Target, a bacterial MaoC-like domain-containing protein: MNAFSELMGVELGPTSWLDVTQERIDAFAAATEDPQWIHTDPERAAGGPFGTTIAHGFLTLSLCVPMLYELMLPGGGMVVNYGVNKVRFPAPVPSGSRIRGRFRVMSAEGTDTGTRVTIEAVIEREGVEKPVCVAELAVLSVS

Starting binder: GITLEQLEALEKEAEEFNEPDDFWVIVFKWFVKQMKELKKKGKTELDEEEFDKMESVAYAGMENGDDPEGPNFKAKLALLLQEF

Computed backbone of the complex, before any changes:
């Protein structure tokens, strides 16, 4: 019996609100070499479809990491990002938005080196019902 | 090319779907609005600035796919850009 088995199907969160500032978007754009104007140029983006710059979808996905740390999942030790089984970005994340996550353990299987866990992530934007990211995360809890 | 009447029909389709927060609905409606304005000015093709603007917006959604059971606004947009 692993500690993740006791969380099967239980919704965890919501996490604290996390600010998606223009500075954060610009840093991600620089790090990933994706400085397209819809992310980094507020003046041009003002005339675009969203009325402002928006975060890259992969920035939103990447911010699941601090959200998961906030939840203090079991295992007590190292949790390794193993992969992402699927992800979608149903709604945009405008610059200045606040986002938070809700998570659910979907499977937990023991292995020789620990526990292989899949986690459903639903990331919401303040004031908007449609999620900004829906993903199935794969992690390895090493004990 | 696509006519103003066809663009107005596409705009109505997106409005009737009623997903104001959906990424591709937002992008599609914006594109149709841009094309309608160009047609009202009598333009029959995009100049370099107009093309860059529209292409960049479409490209920003590359990592986001259509819902295979949905109205496929991303795919509709791709066809619309070919027909202008």
């Amino acid at each position: 019996m692993n500690a993740f088995s006791e969380l099967m199907g239980v919704e965890l969160g919501p996490t604290s609100w996390l600010d998606v500032t223009q500075e954060r978007i610009d840093a991600f754009a620089a790090a990933t070499e994706d400085p397209q104007w819809i992310h980094t140029d507020p003046e041009r983006a003002a005339g675009g479809p969203f009325g402002t710059t928006i975060a890259h979808g992969f920035l939103t996905l990447s911010l699941c990491v601090p959200m998961l740390y906030e939840l203090m999942l079991p295992g007590g030790g190292m949790v390794v990002n193993y992969g992402v089984n699927k992800v979608r970005f149903p709604a945009p994340v405008p610059s200045g938005s606040r986002i938070r996550g809700r998570f659910r353990v979907m499977s937990a299987e023991g292995t020789d080196t620990g526990t292989r866990v899949t986690i459903e992530a639903v990331i919401e934007r303040e004031g908007v019902e449609k999620p900004v990211c829906v993903a199935e995360l794969a992690v390895l809890s090493v004990s | 090319g696509i006519t103003l009447e066809q663009l107005e029909a596409l705009e109505k389709e997106a409005e009737e779907f009623n997903e104001p927060d959906d990424f591709w609905v937002i992008v599609f409606k914006w594109f149709v609005k841009q094309m309608k304005e160009l047609k009202k000015k009598g333009k029959t093709e995009l100049d370099e600035e107009e093309f860059d603007k529209m292409e960049s917006v479409a490209y920003a959604g590359m990592e986001n796919g259509d819902d295979p059971e949905g109205p496929n606004f991303k795919a509709k947009l791709a066809l619309l850009l070919q027909e202008f």

The site is made mostly of target loops, including G48 to F50, F89 to P92 and G127 to K130, together with the helical residues W37, I38, R44 and G47. It offers aromatic and proline surfaces with positive side chains nearby. The binder meets it with helix 2, helix 3 and the loop leading into helix 2. All structures and effects on binding described here are computational predictions, not measurements.

Round 1 applies D21→Q/W24→N/A60→L to the starting binder, and predicted binding is stronger. Loop residue 21 loses its charge but still rests against the target's V128, while position 24 in helix 2 has no lasting contact in either form. In helix 3, leucine offers the target's I38 more hydrophobic surface than alanine does. The binder's F23 also reaches target I54, and its E63 leaves target G57, F58 and F89. No single edit can be credited, and all three enter the running best.

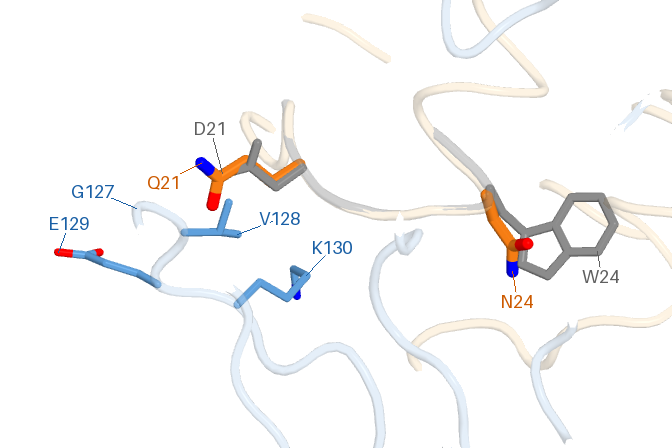
D21→Q and W24→N near target G127 to K130, with old side chains gray, new ones orange and target residues blue. The close-ups each come from a single predicted structure, whose polar contacts are dashed; some don't hold up in repeat predictions, and the text doesn't count them.

In round 2, D22→I/F23→H/W30→D makes the design far less likely to bind, by the model. No reliable pose emerges, so only the old contacts can be read. D22 forms a salt bridge with the target's K130, F23 lies against target F50, I54, A91 and P92, and W30 covers target G48 and P49 while hydrogen bonding to the backbone of G47 and G48. Losing a charge pair and two hydrophobic rings together plausibly leaves too little to hold the binder.

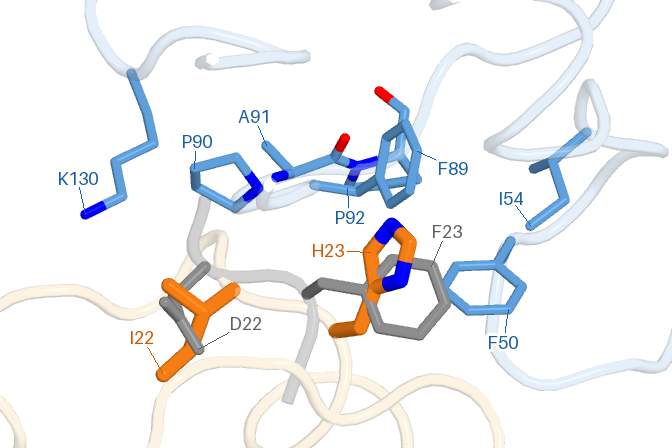
F23→H and D22→I beside target F50, I54, F89 to P92 and K130.

Round 3 tests K53→M in helix 3, and computed binding goes up. Lysine lies against the target's W37, and methionine keeps that contact while adding one with target R44, although the binder's F23 slips off target I54. The likely benefit is a flexible, nonpolar chain that fits against the tryptophan without bringing a positive charge near the arginine. M53 is carried forward into the running best.

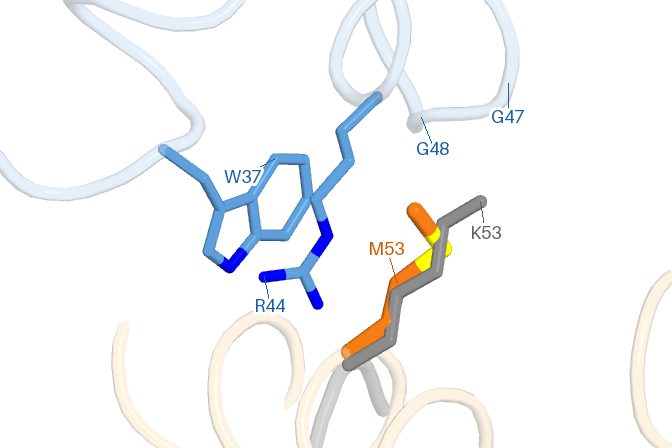
K53→M with target W37, R44, G47 and G48.

Round 4, E19→D/F31→L/K40→E, is expected to give a weaker binder. The shorter acid at loop position 19 still pairs with the target's K130, and helix 2 positions 31 and 40 make no stable target contact before or after. The binder's M53 loses target R44, while its Q21, F23 and L60 gain packing. These mixed shifts do not clearly explain the decline.

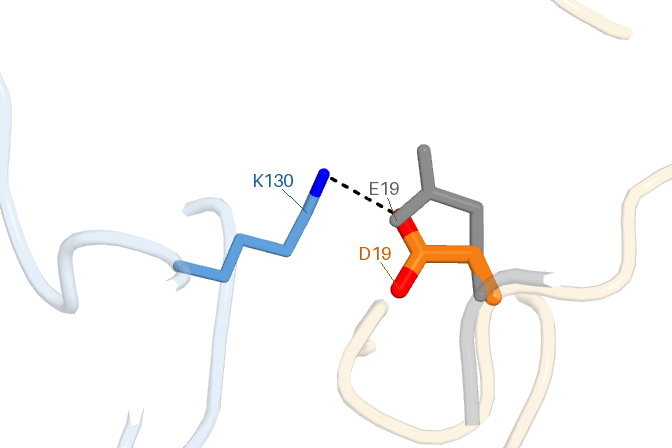
E19→D next to target K130.

With F28→Y in round 5, predicted binding is weaker. Neither ring at this helix 2 position holds a contact with the target, and the surrounding shifts match those of round 4. The added hydroxyl may disturb the binder's own packing, but the contacts cannot establish this.

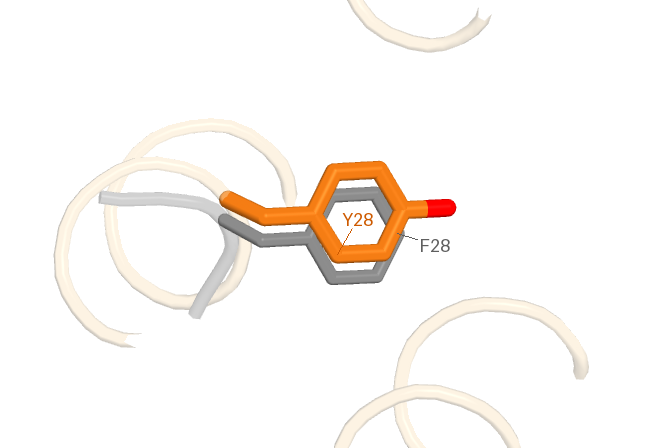
F28→Y, with no target residue close enough to draw.

Round 6 brings Q21→W/D22→L/D66→N, which is expected to reduce affinity sharply. W21 spreads over the target's V128, E129 and K130 but lacks the hydrogen bond that Q21 makes to the E129 backbone in the running best. L22 lies against target P90 and K130 and cannot form a salt bridge, while loop residue 66 loses a faint contact with target R88. Extra nonpolar packing seems a poor substitute for polar interactions at this charged edge.

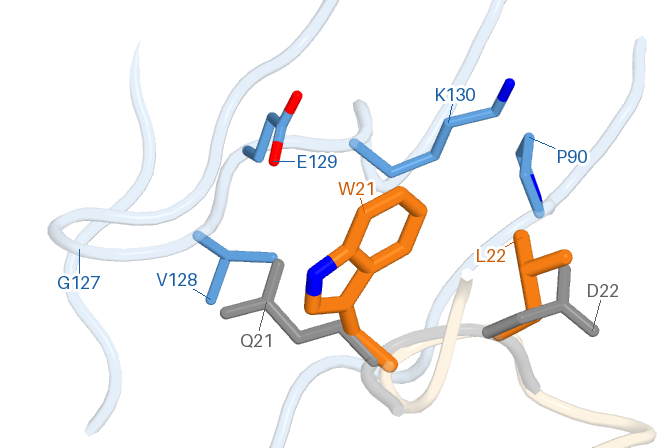
Q21→W and D22→L near target P90 and G127 to K130.

For round 7, Q82→K, computed binding goes down. The position is in helix 4, and neither residue engages the target. The binder's M53 again loses target R44 and its F23 gains target I54, but the contacts show no direct cause for the result.

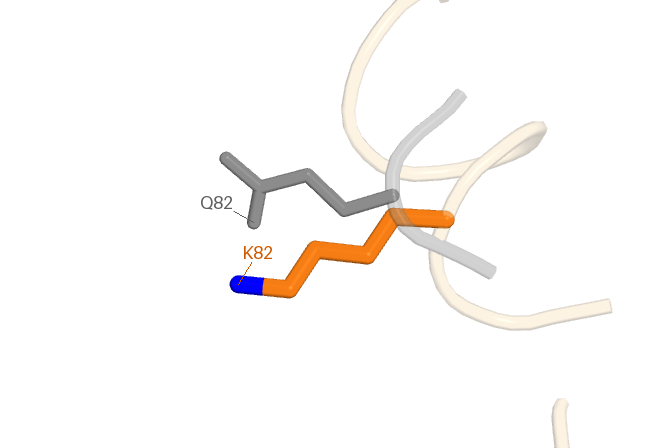
Q82→K, with no target residue within drawing range.

Round 8 combines V27→E/K39→A/E48→A, and the design is expected to be a much weaker binder. Position 27 in helix 2 still meets the target's F50, but now sets a carboxylate against the ring in place of a small hydrophobic group. Binder positions 39 and 48 have no persistent target contact in either form. Burying a charge without a partner is the likeliest cost, though the two alanines may contribute.

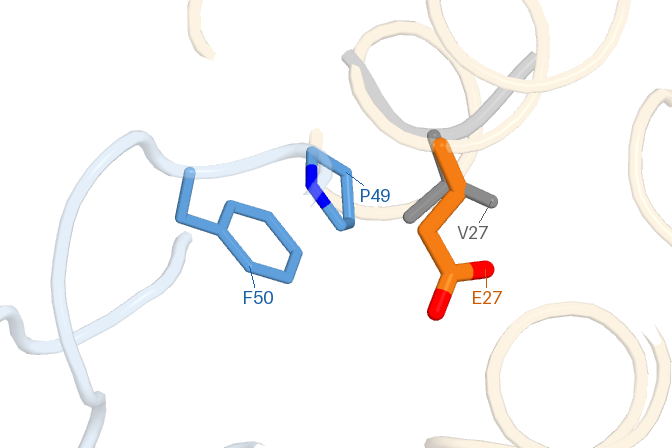
V27→E beside target P49 and F50.

After Q21→R/E49→H/D52→K in round 9, predicted binding is far weaker. R21 lies against the target's V128 and K130, but gives up the backbone hydrogen bond to E129 and sits close to the like-charged target R125. In helix 3, K52 forfeits the salt bridge to target R44, and H49 loses a marginal contact with the same arginine. Together the edits make the binder more positive opposite positive target residues, which probably accounts for the drop.

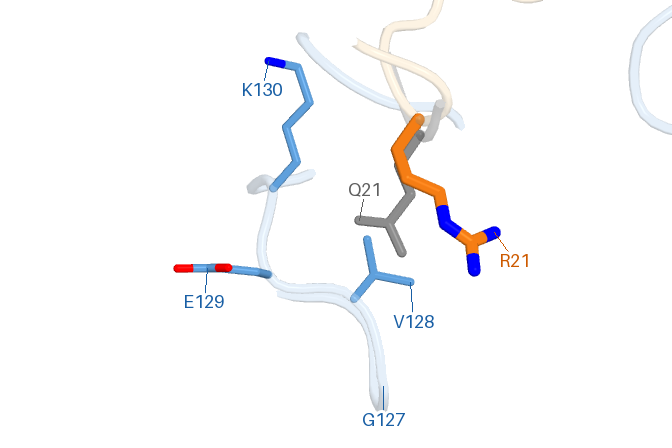
Q21→R with target G127, V128, E129 and K130.

Round 10, N64→K/D66→T/D67→P, leaves the design less likely to bind, by the model. At the end of helix 3, residue 64 trades a faint contact with target F89 for one with target Q36. In the following loop, T66 lies against target R88 and hydrogen bonds to the F89 backbone, while P67 no longer brushes R88. Elsewhere, the salt bridge between binder D22 and target K130 disappears. That loss, with the removal of two acids near R88, may outweigh the new bonds.

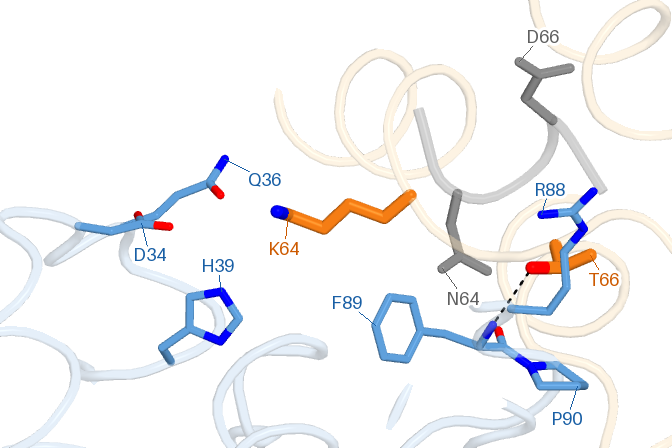
D66→T and N64→K near target Q36, R88, F89 and P90, with the old binder laid onto the new pose.

In round 11, M53→F is expected to reduce affinity. Phenylalanine contacts the target's W37 and R44 just as methionine does, yet two salt bridges go: binder D52 with target R44, and binder D22 with target K130. The rigid, bulky ring may fit this spot only by shifting the binder away from those partners.

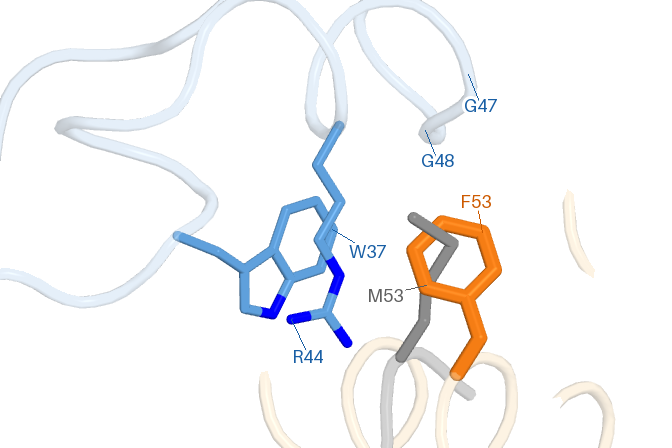
M53→F among target W37, R44, G47 and G48.

Computed binding falls in round 12, with E19→D/D52→E/E55→M. Both exchanged acids keep their salt bridges, D19 to the target's K130 and E52 to its R44, and helix 3 position 55 has no regular target contact in either form. The only loss is binder M53 against target R44. Side-chain length may matter even when charge is preserved, but the contacts leave the cause uncertain.

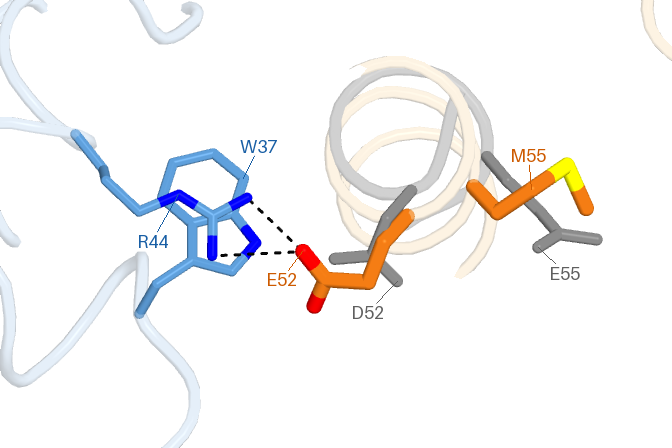
D52→E and E55→M near target W37 and R44.

Round 13 introduces E19→L/F23→L/L60→N, and the model makes binding much less likely. L19 cannot keep the salt bridge to the target's K130. L23 retains the packing on target F50, A91 and P92 and the backbone hydrogen bond to P90, though with a smaller side chain. N60 only grazes target I38 and H39, much as leucine grazes I38 and F50. Binder D52 and M53 also lose target R44, so the cost may be spread over both charged contacts and the hydrophobic center.

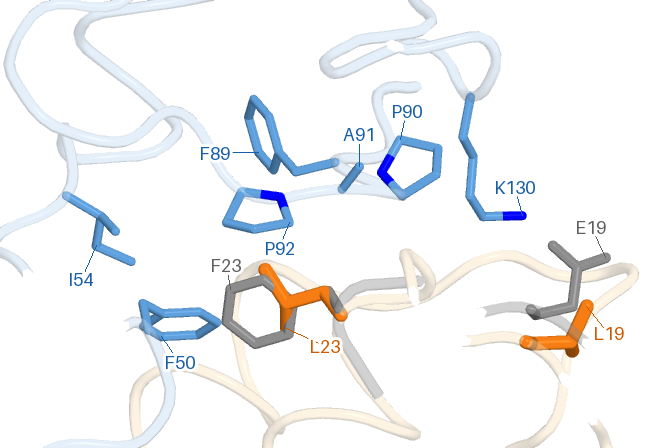
F23→L and E19→L beside target F50, I54, F89 to P92 and K130.

D66→P alone, in round 14, gives weaker predicted binding. Proline lies against the target's R88, which aspartate only brushes, and the binder's F23, L60 and N64 all gain contacts. The added contacts do not explain the outcome. Possible costs are a stiffer loop and the loss of a negative charge near the arginine.

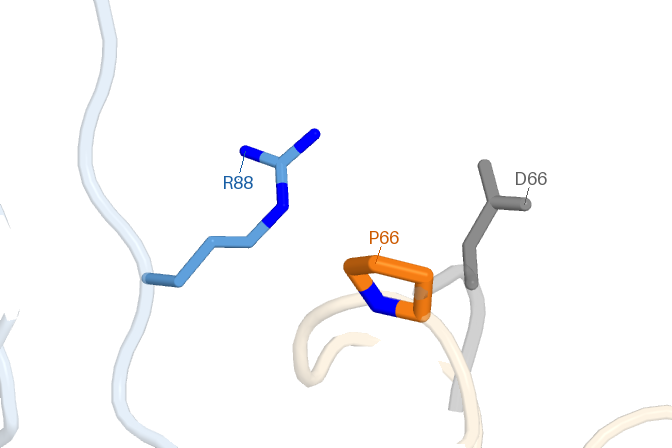
D66→P next to target R88.

Round 15, E49→L/L60→A/D66→G, is expected to produce a weaker binder. L49 loses the slight contact with the target's R44, A60 just reaches target I38, and G66 skims target F89 and P90. The binder's D67 now pairs with target K130 in place of D22, and its P68 meets target R88, while its M53 leaves R44. This rearrangement appears not to repay what is lost, though no edit is isolated.

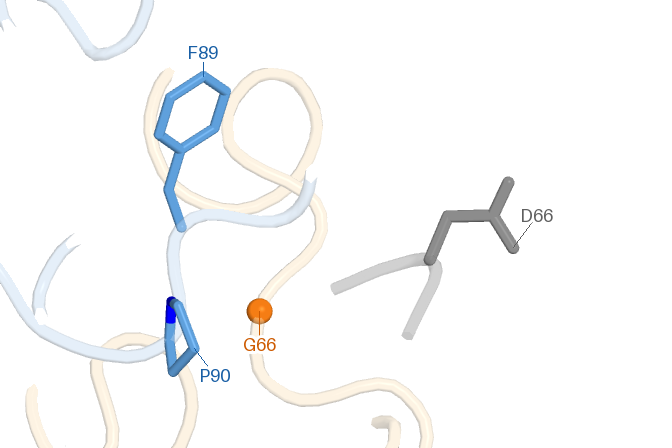
D66→G near target F89 and P90, with the old binder laid onto the new pose.

With M53→V in round 16, computed binding goes down. Valine keeps the target's W37 but no longer reaches R44, and as a branched residue it is generally less suited to a helix. Taken with lysine and phenylalanine, this suggests that the position favors a side chain that is long, flexible and uncharged.

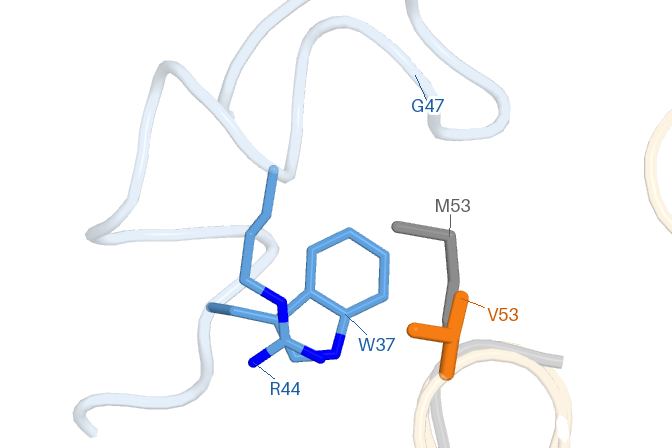
M53→V with target W37, R44 and G47.

Round 17 makes W30→R/M53→L/D67→Y, and the design is far less likely to bind, by the model. The complex cannot be placed with confidence, so the new contacts are unknown. The edits remove the tryptophan from target G47 to P49, the methionine from target W37 and R44, and an acid near target R88. As in round 2, replacing W30 coincides with loss of a dependable pose, which suggests an anchoring role without proving it.

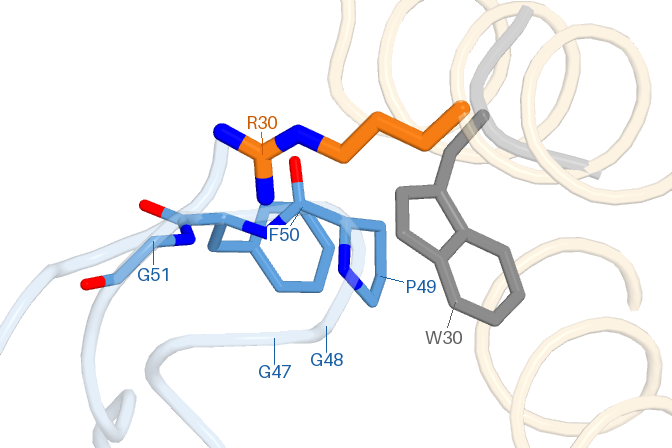
W30→R beside target G47 to G51, with the variant laid onto the earlier design's pose.

In round 18, D22→Q/I26→V/V57→A is expected to reduce affinity greatly. Q22 still lies against the target's K130 but has no salt bridge. In helix 2, V26 keeps target P49 and F50 but loses P92, and in helix 3, A57 keeps P49 but loses W37. Binder Q21 and S56 also come away from target V128 and W37, respectively. A new salt bridge from binder E49 to target R44 apparently cannot offset the thinner hydrophobic packing and the missing charge.

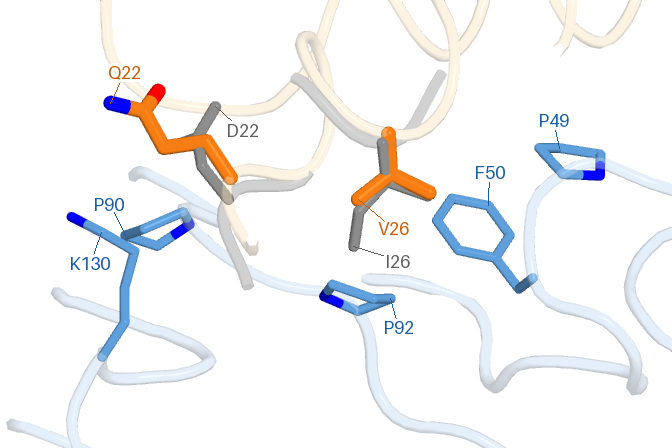
I26→V and D22→Q near target P49, F50, P90, P92 and K130.

The best design overall is that of round 3, carrying D21→Q/W24→N/K53→M/A60→L. It has a confidently modelled interface and much stronger predicted binding than the start.

Final binder: GITLEQLEALEKEAEEFNEPQDFNVIVFKWFVKQMKELKKKGKTELDEEEFDMMESVAYLGMENGDDPEGPNFKAKLALLLQEF

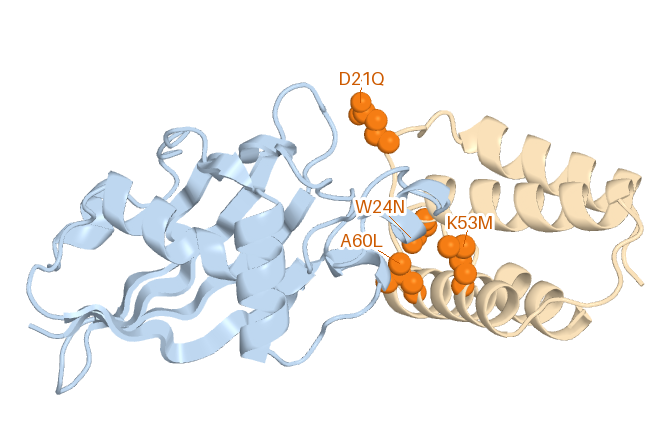
The whole final complex, target pale blue and binder pale orange, with side chains that differ from the start as orange spheres.

Against this target, the predictions favor a hydrophobic center with acids at its edges. Binder F23, I26 and V27 cover target F50, with F23 and I26 extending to P92, and binder W30 lies over the target's G47 to P49 turn. Binder M53, S56 and V57 gather around target W37. At position 53 the evidence is direct, with methionine preferred to lysine, phenylalanine and valine. Support for the other central positions comes from contacts and combined edits.

At the edges, the predictions favor binder E19 and D22 facing target K130, D52 facing target R44, and a neutral polar Q21 that can hydrogen bond to the target's E129 backbone. Aspartate at binder position 66 is preferred to proline despite making little contact. The changes to avoid are charging or shrinking the hydrophobic center, removing those acids, and placing positive side chains near the target's arginines. Added contacts alone do not ensure stronger predicted binding, and edits away from the interface can still weaken it.